# Fitting a minibinder to a bacterial DUF3224 protein

Our target was a bacterial protein containing a DUF3224 domain. Its binding site lay across a face of beta strands and an adjoining loop, and we began with a helical minibinder of 63 residues.

Target sequence: MSLEPHDDEGEPVPRATGGFHIDSWDQDTIDDREGATIGRVHITKTFHGDLEGTSTADLLTATGQVDGSAAYVAFERFTGTAHGHKGSFVLHHTATGSGGTRSLSWTILPDSGTGDLSGVTGGGDIAIEEDGTHTYVLDYELP

Starting binder: QASPEREIRIYLSIAPLFGPEAKEAFVKYFARPFGMAEEEIRQRIAEEFRRIQREALAERRRR

Here is the predicted structure of the unmutated complex.
């Protein structure tokens, strides 16, 4: 998946990079029928780098019958600063894993920005590095 | 209240999407309701992971 913006014909967009830690995990099972388990997880994160602040994410998860076959959909509210612009915004994202591969989308919900982040749009990606740390790239625009 | 092993298996089924840093958050979440030591929870997670790997290997050999 490309991390470079392609909707900007020659004009660069801000790119926030950094990392985060998962601070808390609260899980529950919704449907545990044969074939798949559906659940939810509430997590919190602390962001460092170009994003500084915290987030909460509410996930709806699903797992299949084969180890490593799982997915989630989520809404995540970030509160803090992006390159010093103070406010909050919501991201929607999904993740799917199968056979040791992983795909993810991480996209700003339009019109969810507040404060200095009002009007923010964009999206990015999250990676798990070889040392297990989480890193992110978020390409965003302000009006 | 669900058994510790069931909660751990649920966590392990989605853990690959989050990587190893989520493990410590799960350990803290799980230790409090049961009053269990965090190291005991880590040990049980490792035991369940090995059991899941053995079950997967045994099933593959049958086919």
């Amino acid at each position: 998946m490309s991390l470079e913006p392609h909707d900007d014909e020659g004009e660069p967009v801000p790119r926030a990079t950094g990392g985060f830690h998962i601070d808390s995990w609260d899980q529950d099972t919704i449907d545990d029928r044969e074939g798949a388990t559906i659940g939810r997880v509430h997590i919190t994160k602390t962001f460092h780098g170009d994003l500084e602040g915290t987030s909460t994410a509410d996930l709806l998860t699903a797992t299949g019958q084969v180890d490593g076959s799982a997915a989630y959909v989520a809404f995540e509210r970030f509160t803090g600063t992006a390159h010093g612009h103070k406010g909050s915004f919501v991201l929607h994202h999904t993740a799917t894993g199968s056979g040791g591969t992983r795909s993810l989308s991480w996209t700003i919900l339009p019109d969810s920005g507040t404060g200095d982040l009002s009007g923010v749009t964009g999206g990015g990606d999250i990676a798990i590095e070889e040392d297990g740390t989480h890193t992110y790239v978020l390409d965003y625009e302000l009006p | 209240q669900a058994s510790p092993e069931r909660e751990i298996r649920i966590y392990l089924s989605i853990a690959p999407l989050f990587g190893p840093e989520a493990k410590e958050a799960f350990v803290k979440y799980f230790a409090r309701p049961f009053g269990m030591a965090e190291e005991e929870i880590r040990q049980r997670i490792a035991e369940e992971f090995r059991r899941i790997q053995r079950e997967a290997l045994a099933e593959r050999r049958r086919r």

On the target, W25, I43, L59 and Y72 formed a hydrophobic surface, with polar residues such as Q27, D32 and R102 nearby. Every structure and binding effect here was inferred by computation, not observed.

## Design 1: I14L

We started in the binder's first helix with I14L, where isoleucine rested against target W25 and T61. Relative to the starting design, the substitution was predicted to benefit binding. Leucine kept both contacts and reached target T63, while binder R6 and I10 picked up target T37. Moving the branch point away from the backbone probably suited both surface and helix. L14 was carried forward.

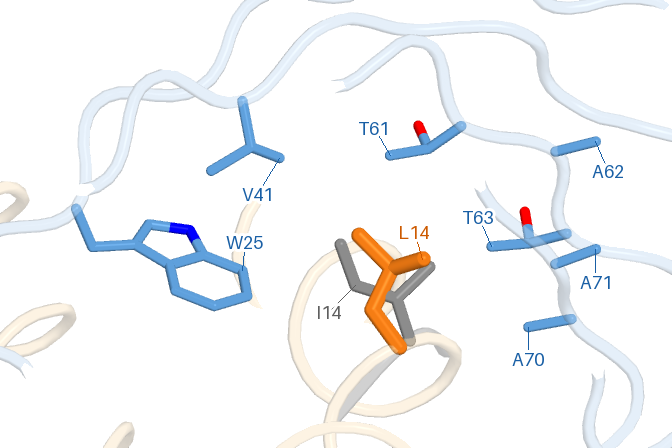
I14L, with the old side chain in gray, the new in orange, and target residues including W25, T61 and T63 in blue. Only one of the repeated predictions is pictured each time, with dashes for its possible hydrogen bonds; some don't hold up in repeat predictions, and the text doesn't count them.

## Design 2: E7N

E7N shortened and neutralized a first-helix glutamate that hydrogen-bonded to target Q27. Against the target, it made for an essentially unchanged binder in the prediction. Asparagine preserved the bonds to Q27, suggesting that they needed no charge. E7 stayed.

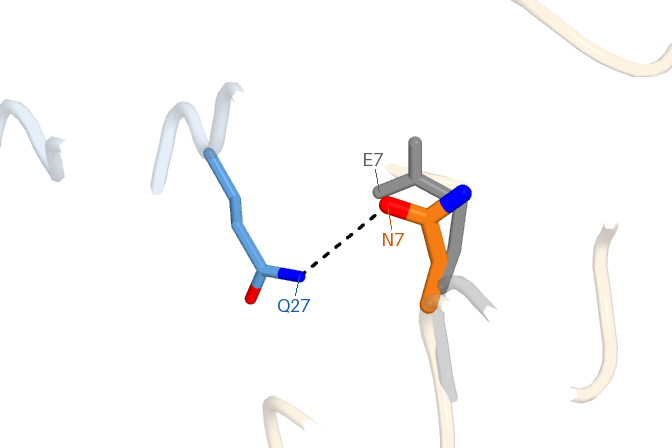
E7N beside target Q27.

## Design 3: Y29G

In the second helix, Y29G removed a tyrosine that lay across target W25, D26 and Q27 and hydrogen-bonded to the Q27 backbone. It seemed to leave predicted affinity higher than in the best design so far.

Glycine only grazed W25 and D26, but hydrogen bonds appeared from binder E7 to target T29 and from binder S13 to the backbone of target G68. Perhaps losing the ring let the first helix settle better. G29 was kept.

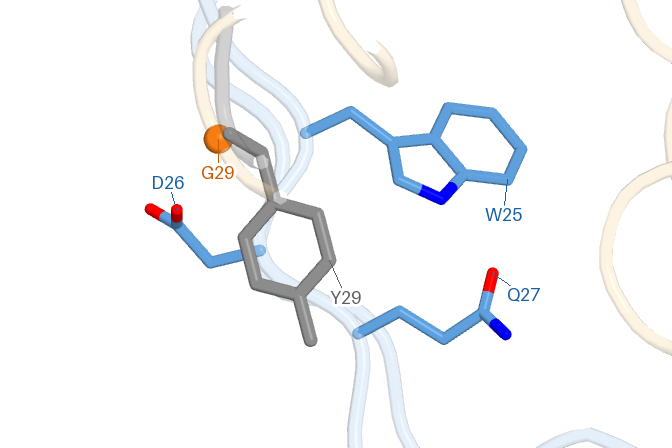
Y29G alongside target W25, D26 and Q27.

## Design 4: R6K

Back in the first helix, R6K replaced an arginine that formed a salt bridge with target D32 and a hydrogen bond with T37. It left modelled binding about the same. Lysine retained only the salt bridge, so the positive charge may have been enough. R6 remained.

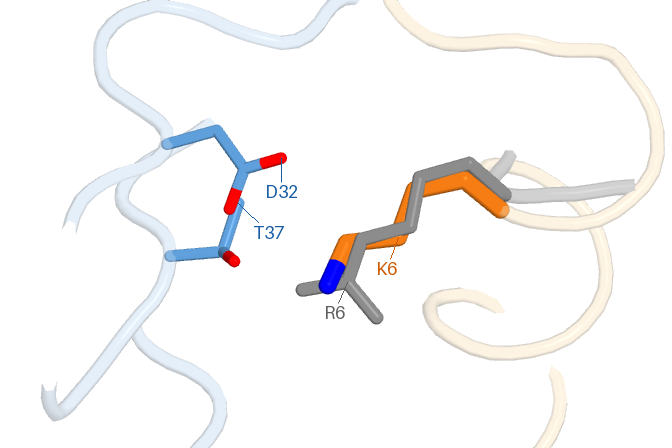
R6K with target D32 and T37.

## Design 5: F26H

F26H exchanged one ring for another where the second helix leaned on target W25. As a result, predicted affinity was reduced. Histidine still met W25, so the contacts alone offered no explanation, though a polar ring may be costly to bury there. The substitution was dropped.

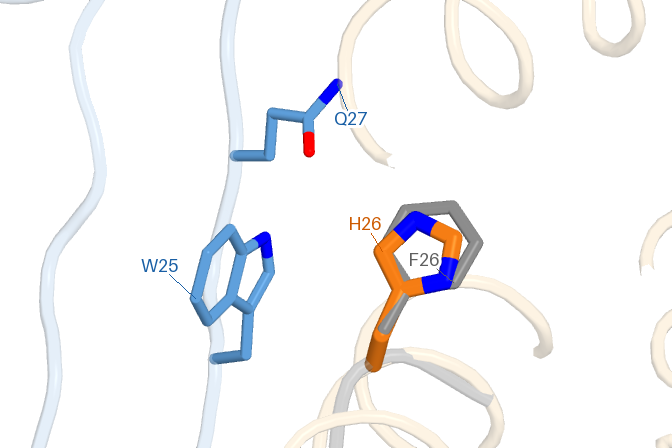
F26H near target W25 and Q27.

## Design 6: F18L

F18L changed a first-helix phenylalanine nestled among target I22, W25, I43, L59 and Y72. Relative to the best design so far, it was expected to be detrimental to binding. Leucine kept a backbone hydrogen bond with target H134 but lost I22 and L59, probably leaving this hydrophobic pocket underfilled. F18 stayed.

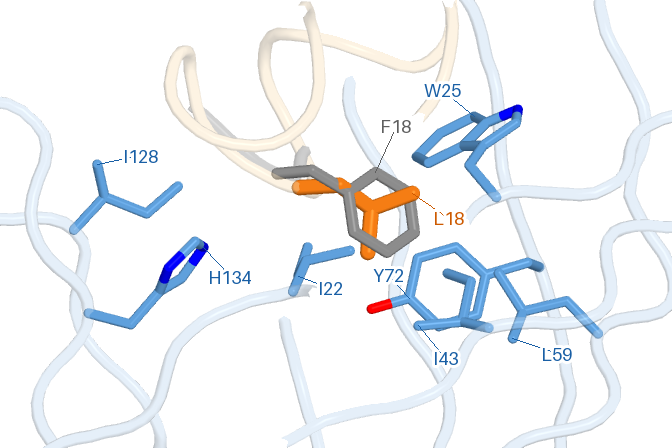
F18L among target I22, W25, I43, L59 and Y72.

## Design 7: L17M

Next door, L17M replaced a leucine touching target A70, Y72, A95 and R102. This made for a binder of similar computed affinity. Methionine traded R102 for target T96 and held the rest, apparently offering comparable nonpolar reach. Leucine was retained.

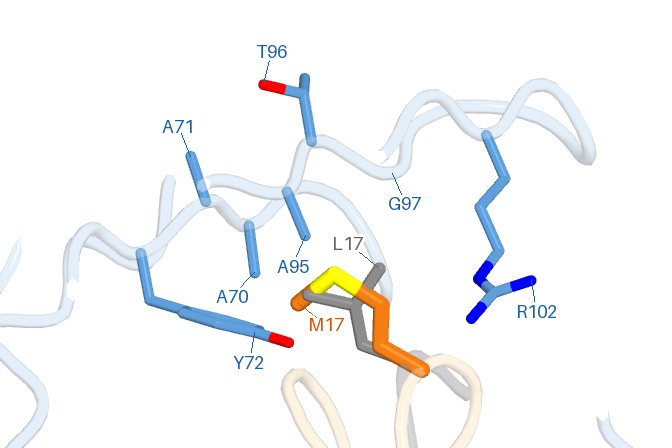
L17M with target A70, Y72, A95, T96 and R102.

## Design 8: E7Q

E7Q revisited the binder's glutamate, which now hydrogen-bonded to target Q27 and T29 while sitting near the negative D28. It appeared to leave predicted affinity where it was. Glutamine removed the like-charge pairing but kept only the backbone hydrogen bond with Q27, and those effects may have cancelled. It was not adopted.

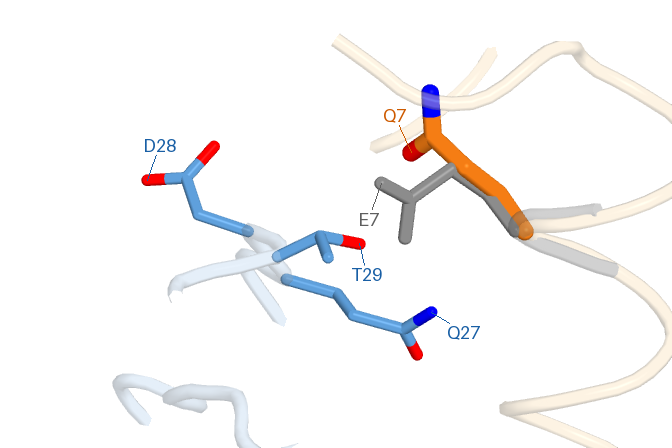
E7Q beside target Q27, D28 and T29.

## Design 9: L17V

L17V put a shorter, beta-branched residue where the first helix met target A70, Y72, A95 and R102. It greatly weakened predicted binding. Valine reached only Y72, and binder S13 lost its hydrogen bond to target G68. Being hydrophobic was apparently insufficient without length, and valine's poorer fit in helices may have added to the cost. L17 stayed.

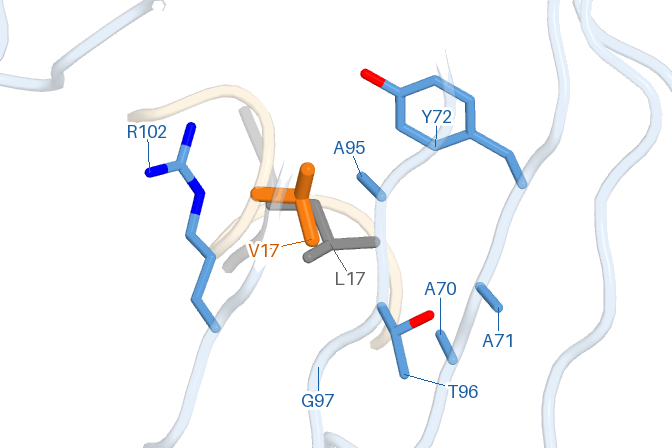
L17V facing target A70, Y72, A95 and R102.

## Design 10: A25K

On the second helix, A25K lengthened an alanine that touched target S24. Computed affinity was neither gained nor lost as a result. Lysine added target I22 and D23, and binder F26 reached target Q27, so extra contacts did not automatically help. We went on with alanine.

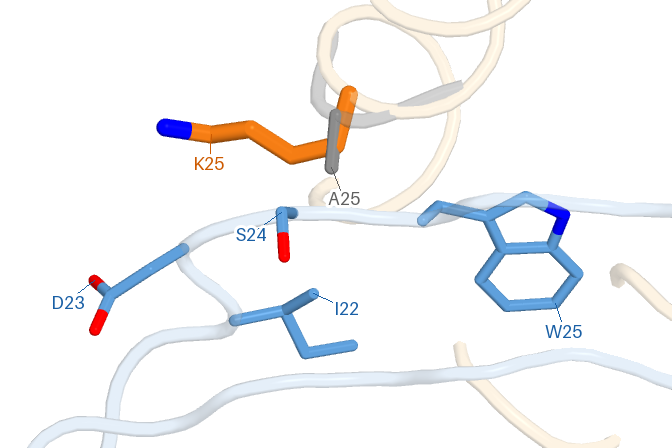
A25K along target I22, D23, S24 and W25.

## Design 11: L14F

L14F enlarged the first-helix leucine lying against target W25, T61 and T63. Compared with the best design so far, it was predicted to harm binding. The ring extended to target A70, A71 and Y72, but binder I10 came away from target T37. The bulk may have nudged the helix out of position. L14 remained.

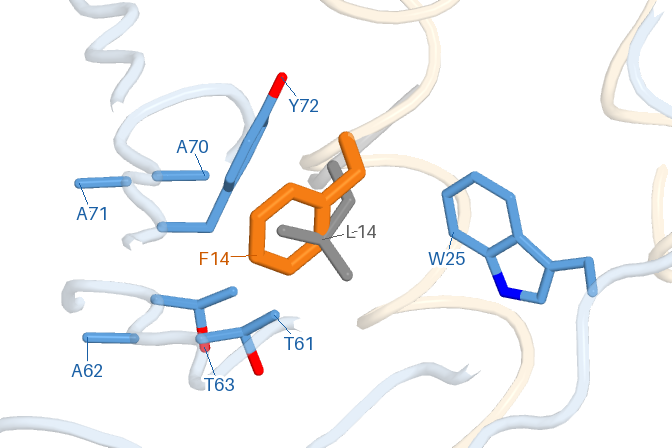
L14F among target W25, T61, T63, A70, A71 and Y72.

## Design 12: L17E

L17E introduced a charge where the binder's leucine met target A70, Y72, A95 and R102. Against the target, it made for a worse predicted binder. Glutamate kept Y72, formed a salt bridge with R102 and hydrogen-bonded to the target G97 backbone, but lost A70 and A95. Those polar bonds probably could not repay the lost packing and the partial burial of a charge. It was set aside.

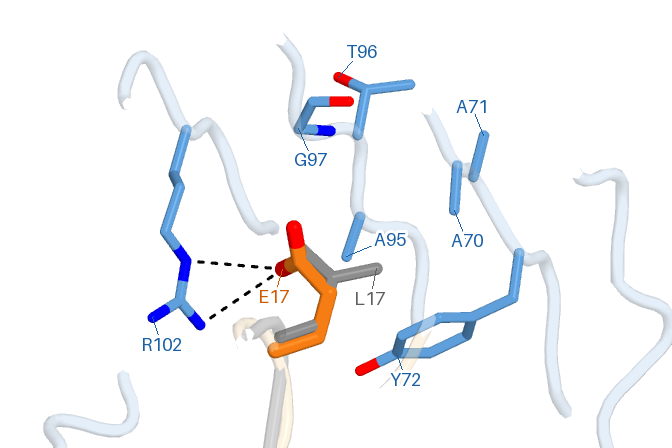
L17E with target A70, Y72, A95, G97 and R102.

## Design 13: I52V

Over in the third helix, I52V trimmed an isoleucine resting on target loop residue D67. Modelled affinity seemed to stay level. Valine still reached D67, suggesting that the missing carbon contributed little. I52 was retained.

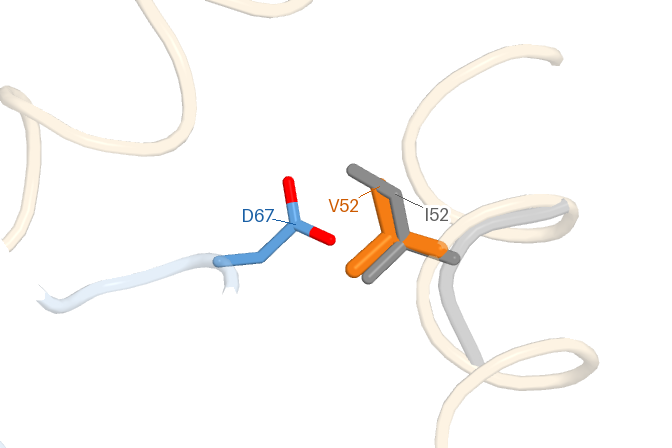
I52V beside target D67.

## Design 14: A2H

In the binder's opening loop, A2H replaced an alanine that just brushed target T29. It left predicted binding essentially unchanged. Histidine found no lasting partner, presumably because it sat at the fringe of the interface. A2 stayed.

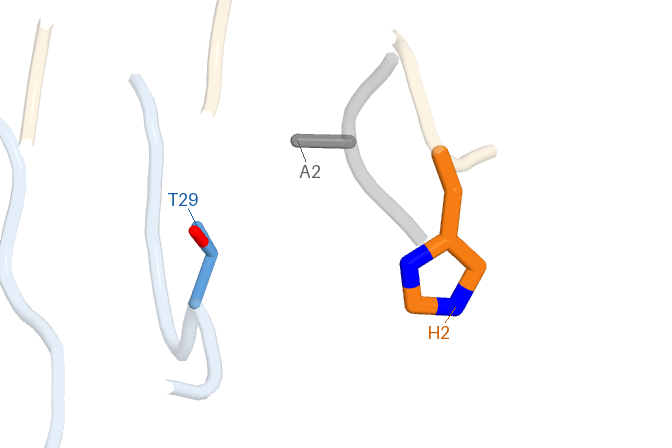
A2H near target T29.

## Design 15: Y11F

Y11F removed the hydroxyl from a first-helix tyrosine lying against target W25. The result was no clear gain or loss of computed affinity. Phenylalanine maintained the contact, so the hydroxyl looked dispensable. Elsewhere, binder E21 hydrogen-bonded to the target I22 backbone and binder F26 met target Q27. Y11 remained.

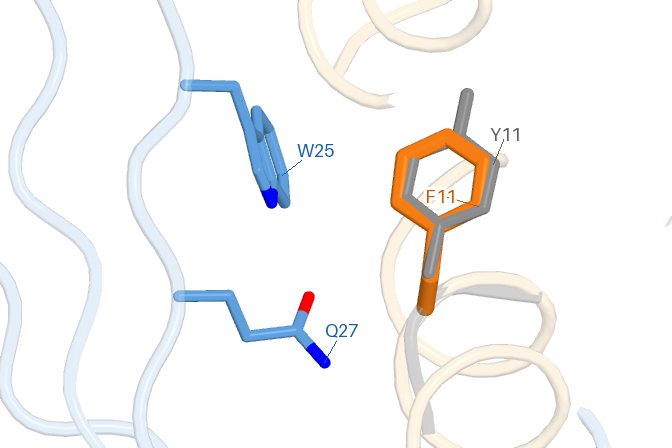
Y11F with target W25 and Q27.

## Design 16: A25L

A25L placed a branched hydrophobic residue where the second-helix alanine touched target S24. Relative to the best design so far, it was expected to hurt binding. Like lysine, leucine added target I22 and D23. Binder E21 also engaged I22, but binder R6 lost its hydrogen bond to target T37. The contacts gave no clear cause, although leucine may have been harder to accommodate than flexible lysine. Alanine stayed.

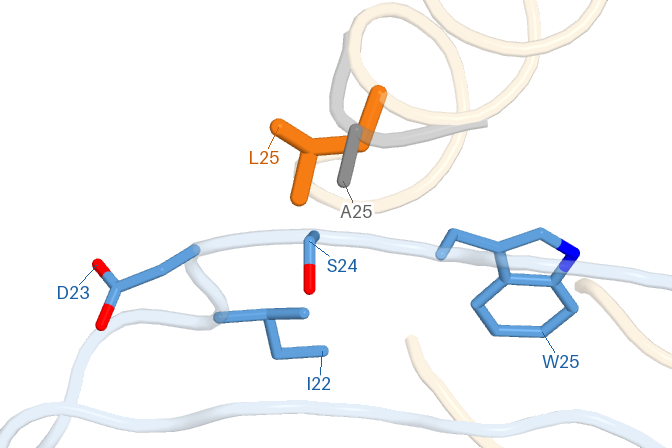
A25L along target I22, D23, S24 and W25.

## Design 17: F26A

F26A removed the second-helix ring that leaned on target W25. It strengthened predicted binding. Alanine still touched W25, while binder A25 gained target I22 and binder F30 gained target Q27. A small nonpolar side chain may have let the helix lie closer, which neither phenylalanine nor histidine would allow. A26 was kept.

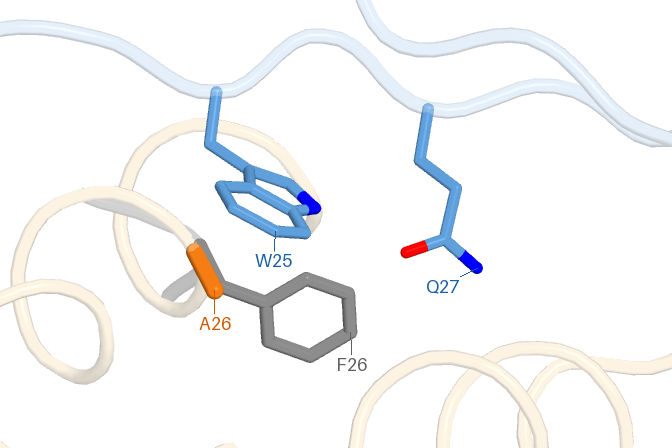
F26A near target W25 and Q27.

## What this target wants from a binder

The best design overall combined I14L, Y29G and F26A. It was predicted to bind far better than the start, and its interface was modelled with confidence.

Final binder: QASPEREIRIYLSLAPLFGPEAKEAAVKGFARPFGMAEEEIRQRIAEEFRRIQREALAERRRR

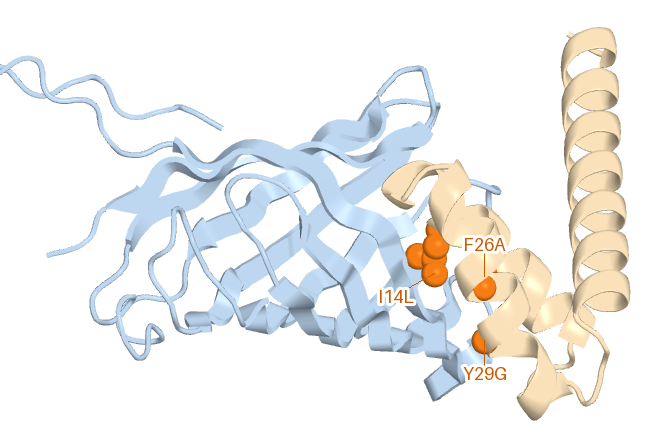
The final complex, with the target in pale blue, the binder in pale orange and side chains differing from the start as orange spheres.

So what should we take away? The predictions favored a hydrophobic core on the binder's first helix: leucine at 14 against target W25, T61 and T63, leucine or methionine at 17 reaching target A70, Y72 and A95, and phenylalanine at 18 extending to target I22 and L59. Around that core they tolerated either aromatic residue tried at 11, either positive residue at 6 opposite target D32, and several hydrogen-bonding residues at 7 beside target Q27. On the second helix they favored small residues near target W25, with alanine at 26 and glycine at 29.

They argued against shortening or placing a negative charge at binder position 17, shrinking 18, or using phenylalanine at 14, leucine at 25 or histidine at 26. Throughout, they favored a side chain sized for its place over one that simply touched more of the target.